# Side-chain substitutions in a nanobody designed against a GNAT family N-acetyltransferase

The site on this GNAT family N-acetyltransferase posed a problem of mixed chemistry. Its helices, strands and loops presented nonpolar side chains among acidic and basic ones, so a binder had to balance the gain from burying hydrophobic surface against the cost of stripping water from charges. A 121-residue nanobody was varied in successive rounds, each made on the best design so far, termed the current lead. All structures and binding outcomes were computational predictions, and none was measured.

Target sequence: MSEPMSSIKEVSLRRATVADAESIAKVRIESWLACYRGIIPDSYLDEMKLEDSVLHWRTILEALAVAGERICVFVAESEGQIIGFASGMLLPESKLGIEAELTALYLRPAWQRSGIGRRMLQKVAKVFQAQGVNNLLAWVISDNAAARNFYEDLGGALLREQDFNWDGLELKEAAYGWKDLSILMASVHALPTSLALH

Starting nanobody: ELQLVESGGGLVQAGGSLTVSCAASGSTISRHLMGWSRQAPGKERELVAEILGRGRTNYADTVKGRFTISRDNAKNTLYLQMNSLKPEDTAMYYCAANKYIRLSDLFQLYWGQGTQVTVSG

Numbering runs sequentially along each chain and follows no antibody scheme. Residues belong to the nanobody unless attributed to the target.

## 1. p.Leu33Asn/p.Tyr100Gly/p.Ser104Asn

The opening round changed Leu33 in CDR1 together with Tyr100 and Ser104 in CDR3. Their partners were unknown, because the starting design could not be placed reliably on the target. With that design as the baseline, the substitutions lowered predicted affinity and were discarded.

The variant's placement was also uncertain. Loss of hydrophobic surface and a more flexible CDR3 were plausible costs, but no contacts supported either explanation.

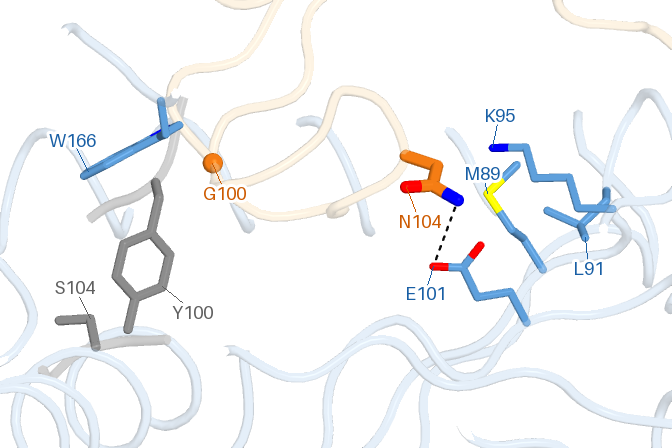
The p.Ser104Asn and p.Tyr100Gly sites, with the old binder laid onto the new pose, showing old side chains in gray, new ones in orange and target Met89, Leu91, Lys95, Glu101 and Trp166 in blue. Dashes in these pictures mark polar contacts in a single prediction; only those that persist from model to model count as bonds in the text.

## 2. p.Asp105Glu

CDR3 Asp105, which had no assignable partner, was lengthened by a methylene group. The substitution likely made the nanobody neither a tighter nor a looser binder, and the starting design was retained. The charge was conserved and the binding mode stayed unresolved, so the round revealed little about this position.

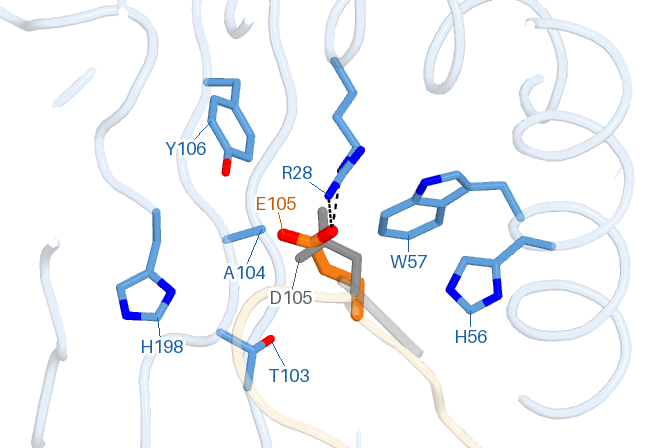
The p.Asp105Glu site with target Arg28, His56, Trp57, Tyr106 and His198.

## 3. p.Glu50Arg/p.Leu52Tyr

In CDR2, the charge at position 50 was reversed and Leu52 became aromatic. Neither original residue had dependable contacts. Compared with the current lead, the pair produced looser predicted binding and was dropped. Both new side chains were bulkier, but without a credible model of the complex, neither size nor charge could be blamed.

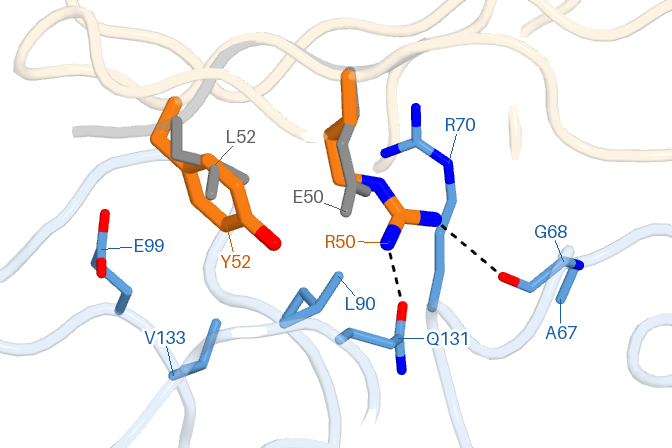
The p.Glu50Arg/p.Leu52Tyr sites, with the old binder laid onto the new pose, near target Arg70, Leu90, Glu99 and Gln131.

## 4. p.Asn98Leu

Asn98, early in CDR3 and likewise without known partners, was replaced by a nonpolar residue of similar size. Against the current lead, this raised predicted affinity greatly, and the substitution was carried forward.

The nanobody now adopted a well-defined pose, with Leu98 resting against target Ile71. An amide is costly to bury without hydrogen-bond partners, whereas leucine gains from leaving water. The new side chain probably supplied a hydrophobic anchor around which the rest of the interface could settle.

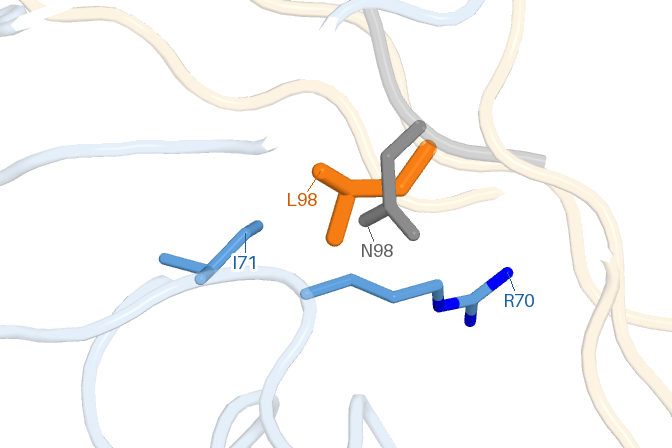
The p.Asn98Leu site with target Arg70 and Ile71.

## 5. p.Ser30Ala/p.Leu33Val/p.Arg56Gln

In CDR1, Ser30 hydrogen-bonded to target Glu93, and Leu33 lay against target Arg70, Met89, Leu90 and Pro92. In CDR2, Arg56 formed a salt bridge with target Glu99. Replacing them with alanine, valine and glutamine, respectively, likely made the nanobody a far looser binder, and the current lead stood.

The variant no longer had a trustworthy pose. A hydroxyl, some aliphatic reach and a positive charge had been removed at once, and any of these losses could have contributed.

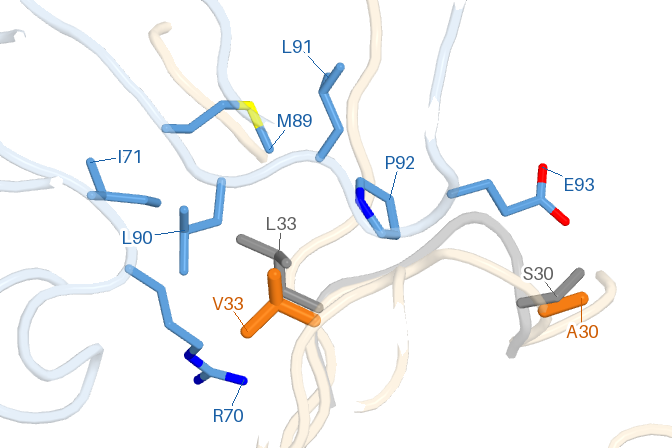
The p.Leu33Val and p.Ser30Ala sites, with the variant laid onto the earlier design's pose, near target Arg70, Met89, Leu90, Pro92 and Glu93.

## 6. p.Leu103Gln

CDR3 Leu103 contacted target Trp32, Ile141, Phe164, Trp166 and His198 and made a backbone hydrogen bond to target Arg28. Compared with the current lead, glutamine here produced tighter predicted binding and was adopted.

Gln103 stayed against target Phe164 and formed a backbone-to-backbone hydrogen bond with target Asp167. Nearby, Asp105 gained packing with target Trp166 but lost its hydrogen bond to target Tyr106, while Ser104 lost its bond to target Trp166. The loop appeared to have reseated, perhaps because glutamine tolerated a more exposed position that allowed the backbones to pair.

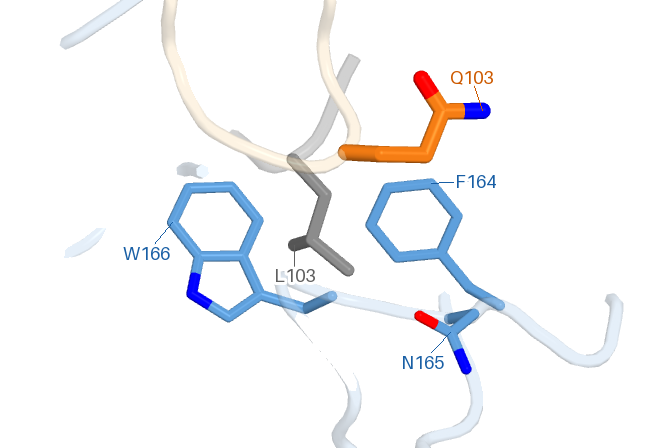
The p.Leu103Gln site, with the old binder laid onto the new pose, beside target Phe164, Asn165 and Trp166.

## 7. p.Leu106Arg

CDR3 Leu106, which leaned on target His56, became arginine. Predicted affinity stayed at the baseline set by the current lead, which was kept. Arg106 preserved the packing and added a hydrogen bond to the same histidine. That bond may merely have replaced comparable bonds to water.

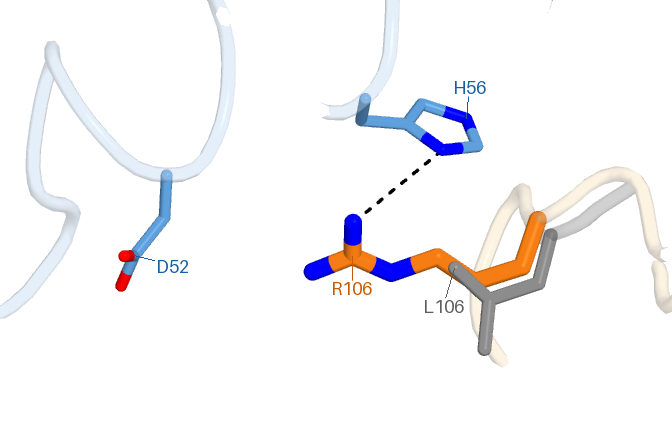
The p.Leu106Arg site with target Asp52 and His56.

## 8. p.Ser30Thr/p.Glu50Ala/p.Leu106Arg

Arginine at position 106 returned alongside threonine at 30 in CDR1 and alanine at 50 in CDR2. Beforehand, Ser30 only grazed target Pro92 and Glu93, Glu50 lay against target Arg70 in a salt bridge, and Leu106 contacted target His56. The combination likely made the nanobody a tighter binder, and all three substitutions entered the current lead.

Thr30 packed against target Glu93, Ala50 against target Arg70 and Arg106 against target His56, while Arg56 gained contact with target Gly132. Threonine's methyl group may have improved the fit, and the lost salt bridge may not have repaid the cost of desolvating Glu50. Arg106 alone had been neutral, which pointed toward the other substitutions without separating them.

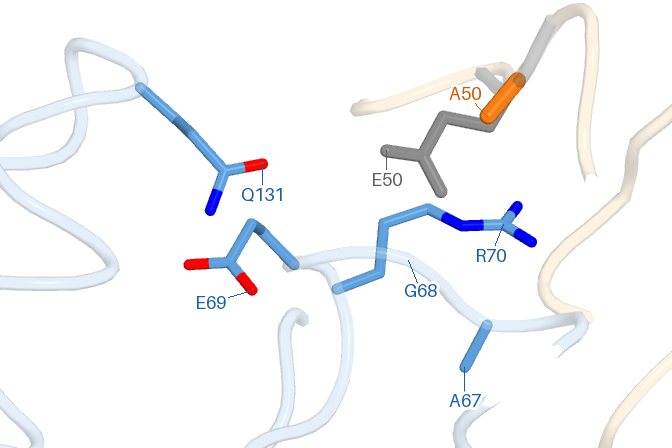
The p.Glu50Ala site with target Ala67, Gly68, Glu69, Arg70 and Gln131.

## 9. p.Lys99Ile

CDR3 Lys99, which made no persistent contact with the target, became isoleucine. Relative to the current lead, this lowered predicted affinity and was not retained. Ile99 also lacked a stable partner, so contacts did not explain the result. An indirect effect on loop shape or overall charge was possible.

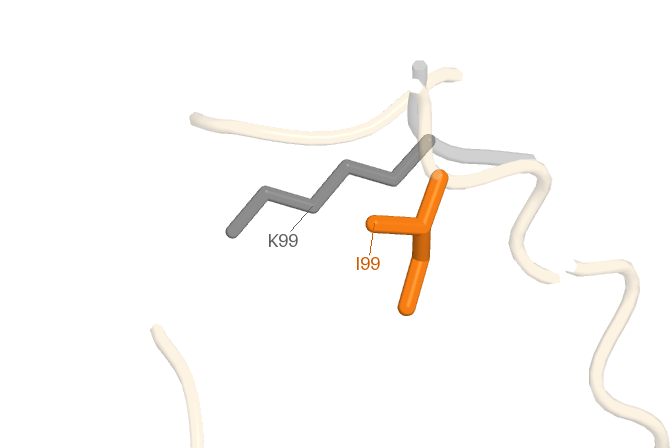
The p.Lys99Ile site, with no target residue near enough to be drawn.

## 10. p.His32Tyr

CDR1 His32 only brushed target Pro92. Tyrosine in its place likely made binding neither tighter nor looser, leaving the current lead unchanged. The larger ring remained just as marginal to that proline, and Arg56 lost its packing with target Gly132. Position 32 seemed too peripheral for added aromatic surface to matter.

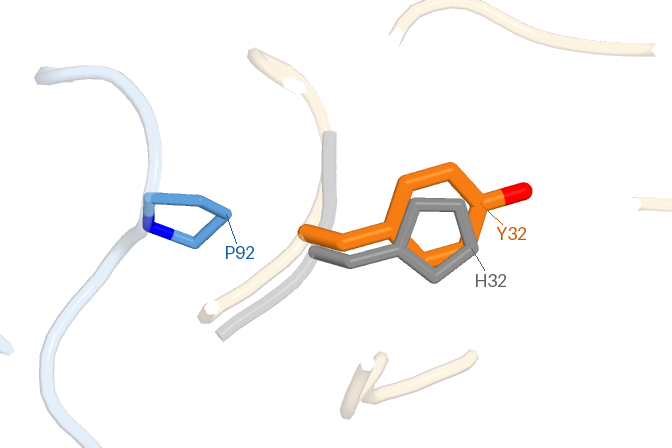
The p.His32Tyr site with target Pro92.

## 11. p.Leu52Ile

CDR2 Leu52 sat against target Arg70, Leu90 and Gln131. Compared with the current lead, its isomer isoleucine produced equivalent modelled binding and was not adopted. Ile52 retained only target Leu90, and Arg56 again parted from target Gly132. The nonpolar contact with target Leu90 may therefore have been the part that mattered most.

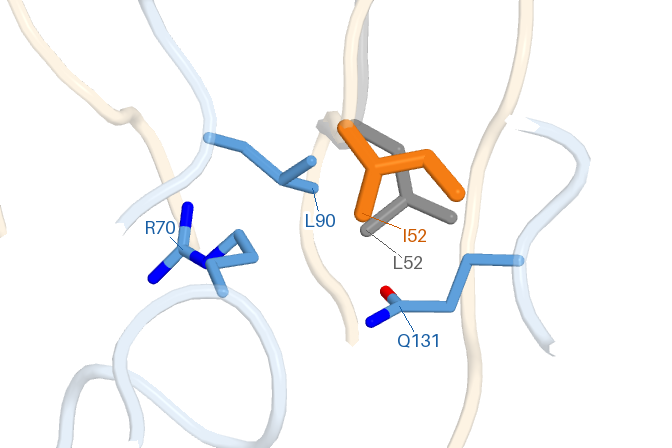
The p.Leu52Ile site with target Arg70, Leu90 and Gln131.

## 12. p.Leu109Phe

Leu109, late in CDR3 and in contact with target Val66, was enlarged to phenylalanine. Predicted affinity remained at baseline, and the current lead was kept.

The ring met target Ala63 and Ile71 instead. Elsewhere, Asp105 gained contact with target His198 and Arg56 lost contact with target Gly132. One hydrophobic arrangement had apparently been exchanged for another of similar value.

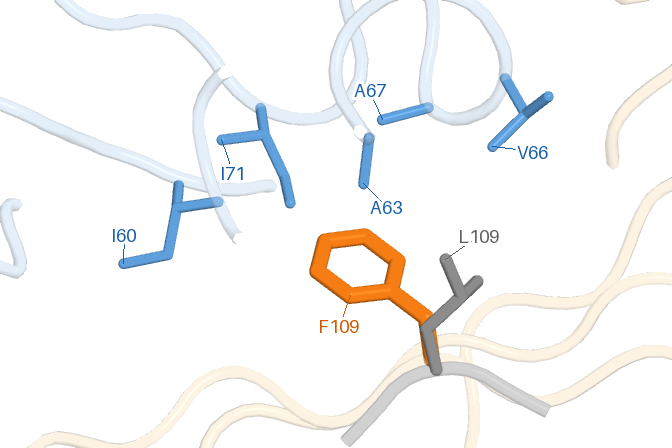
The p.Leu109Phe site with target Ile60, Ala63, Val66, Ala67 and Ile71.

## 13. p.Asp105Glu/p.Phe107Leu

In CDR3, Asp105 formed a salt bridge with target Arg28, made a backbone hydrogen bond to target His56 and rested on target Trp166. Phe107 contacted target Ile60, Ile71 and Met89. Changing them to glutamate and leucine likely made the nanobody a tighter binder, and this variant became the current lead.

Glu105 kept the salt bridge and the tryptophan contact, and hydrogen-bonded to target Tyr106 in place of target His56. Leu107 kept both target isoleucines but left target Met89. The longer acid may have reached its polar partners more easily, and leucine may have fitted the aliphatic patch with less crowding. Neither could be credited alone, since the neutral result for p.Asp105Glu in round 2 came before the nanobody had a defined pose.

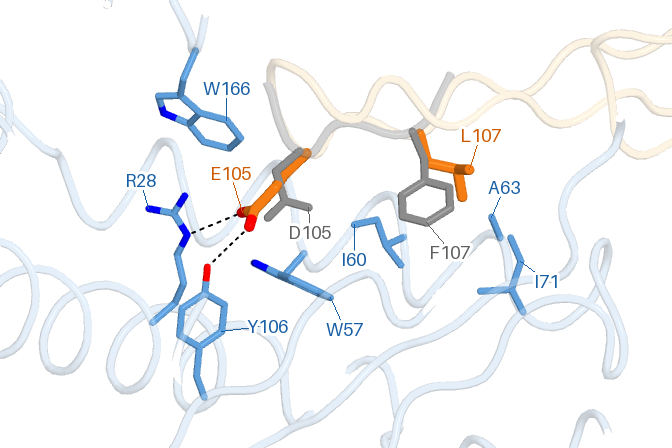
The p.Asp105Glu/p.Phe107Leu sites with target Arg28, Ile60, Ile71, Tyr106 and Trp166.

## 14. p.Leu109Ile

Leu109, still against target Val66, was changed to isoleucine. Compared with the current lead, this produced equivalent predicted binding and was not carried forward. Ile109 contacted target Ala63, while Leu33 lost contact with target Ile71. Together with round 12, this suggested that the position accepted hydrophobic side chains of several shapes.

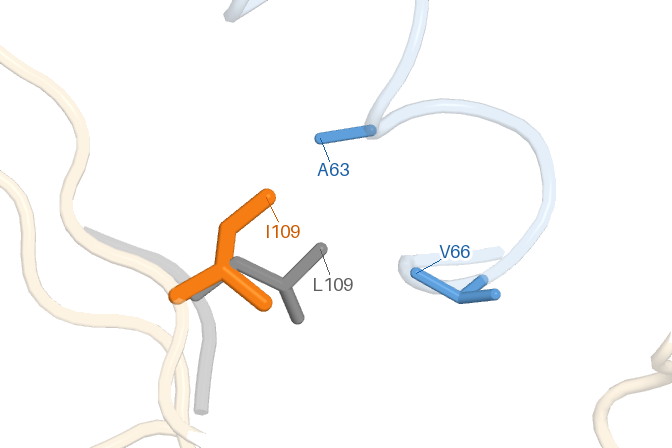
The p.Leu109Ile site with target Ala63 and Val66.

## 15. p.Ser104Gly

CDR3 Ser104, which made only glancing contact with target His56 and Trp166, was reduced to glycine. With the current lead as the baseline, this lowered predicted affinity, so serine was retained.

Gly104 made the same faint contacts, but neighbouring Gln103 lost its backbone hydrogen bond with target Asp167, and Leu33 lost contact with target Ile71. Glycine's conformational freedom probably made the bound shape of the loop harder to hold.

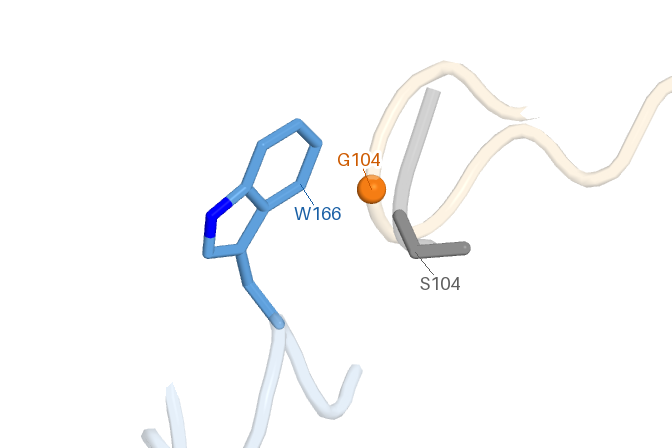
The p.Ser104Gly site with target Trp166.

## The resulting design and the preferences of the site

The best design overall came from round 13 and carried p.Ser30Thr/p.Glu50Ala/p.Asn98Leu/p.Leu103Gln/p.Asp105Glu/p.Leu106Arg/p.Phe107Leu. It had a confidently modelled interface and was predicted to bind far better than the starting nanobody.

Final nanobody: ELQLVESGGGLVQAGGSLTVSCAASGSTITRHLMGWSRQAPGKERELVAAILGRGRTNYADTVKGRFTISRDNAKNTLYLQMNSLKPEDTAMYYCAALKYIRQSERLQLYWGQGTQVTVSG

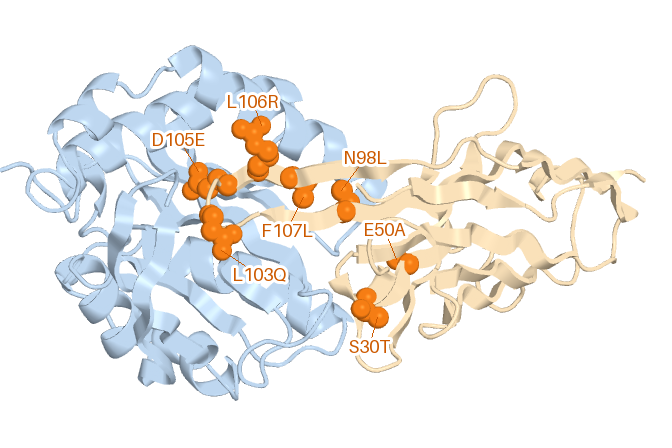
The whole final complex, with the target in pale blue, the binder in pale orange and side chains that differ from the start as orange spheres.

The predictions favored a hydrophobic core against target Ile60, Val66, Ala67 and Ile71. Leu98, the only substitution to give a large gain alone, finished against target Val66 and Ala67, joined on this patch by Leu107, the more tolerant Leu109 and framework Trp111. Leu33, Leu52 and Tyr100 extended the packing around target Met89 and Leu90. Alanine at 50, facing target Arg70, and threonine at 30, facing target Glu93, were favored as part of a combination.

Around that core, the preferred design matched charges: Arg54 and Arg56 with target Glu99, Arg102 with target Glu173 despite the nearby target Lys95, and Glu105 with target Arg28. CDR3 also covered target Trp139, Phe164 and Trp166, with glutamine preferred to leucine at 103, where its backbone paired with target Asp167.

The predictions disfavored glycine at 104 and isoleucine at 99, although neither position made much direct contact. They also disfavored, as groups only, trimming Ser30, Leu33 and Arg56, enlarging positions 50 and 52 to arginine and tyrosine, and combining asparagines at 33 and 104 with glycine at 100.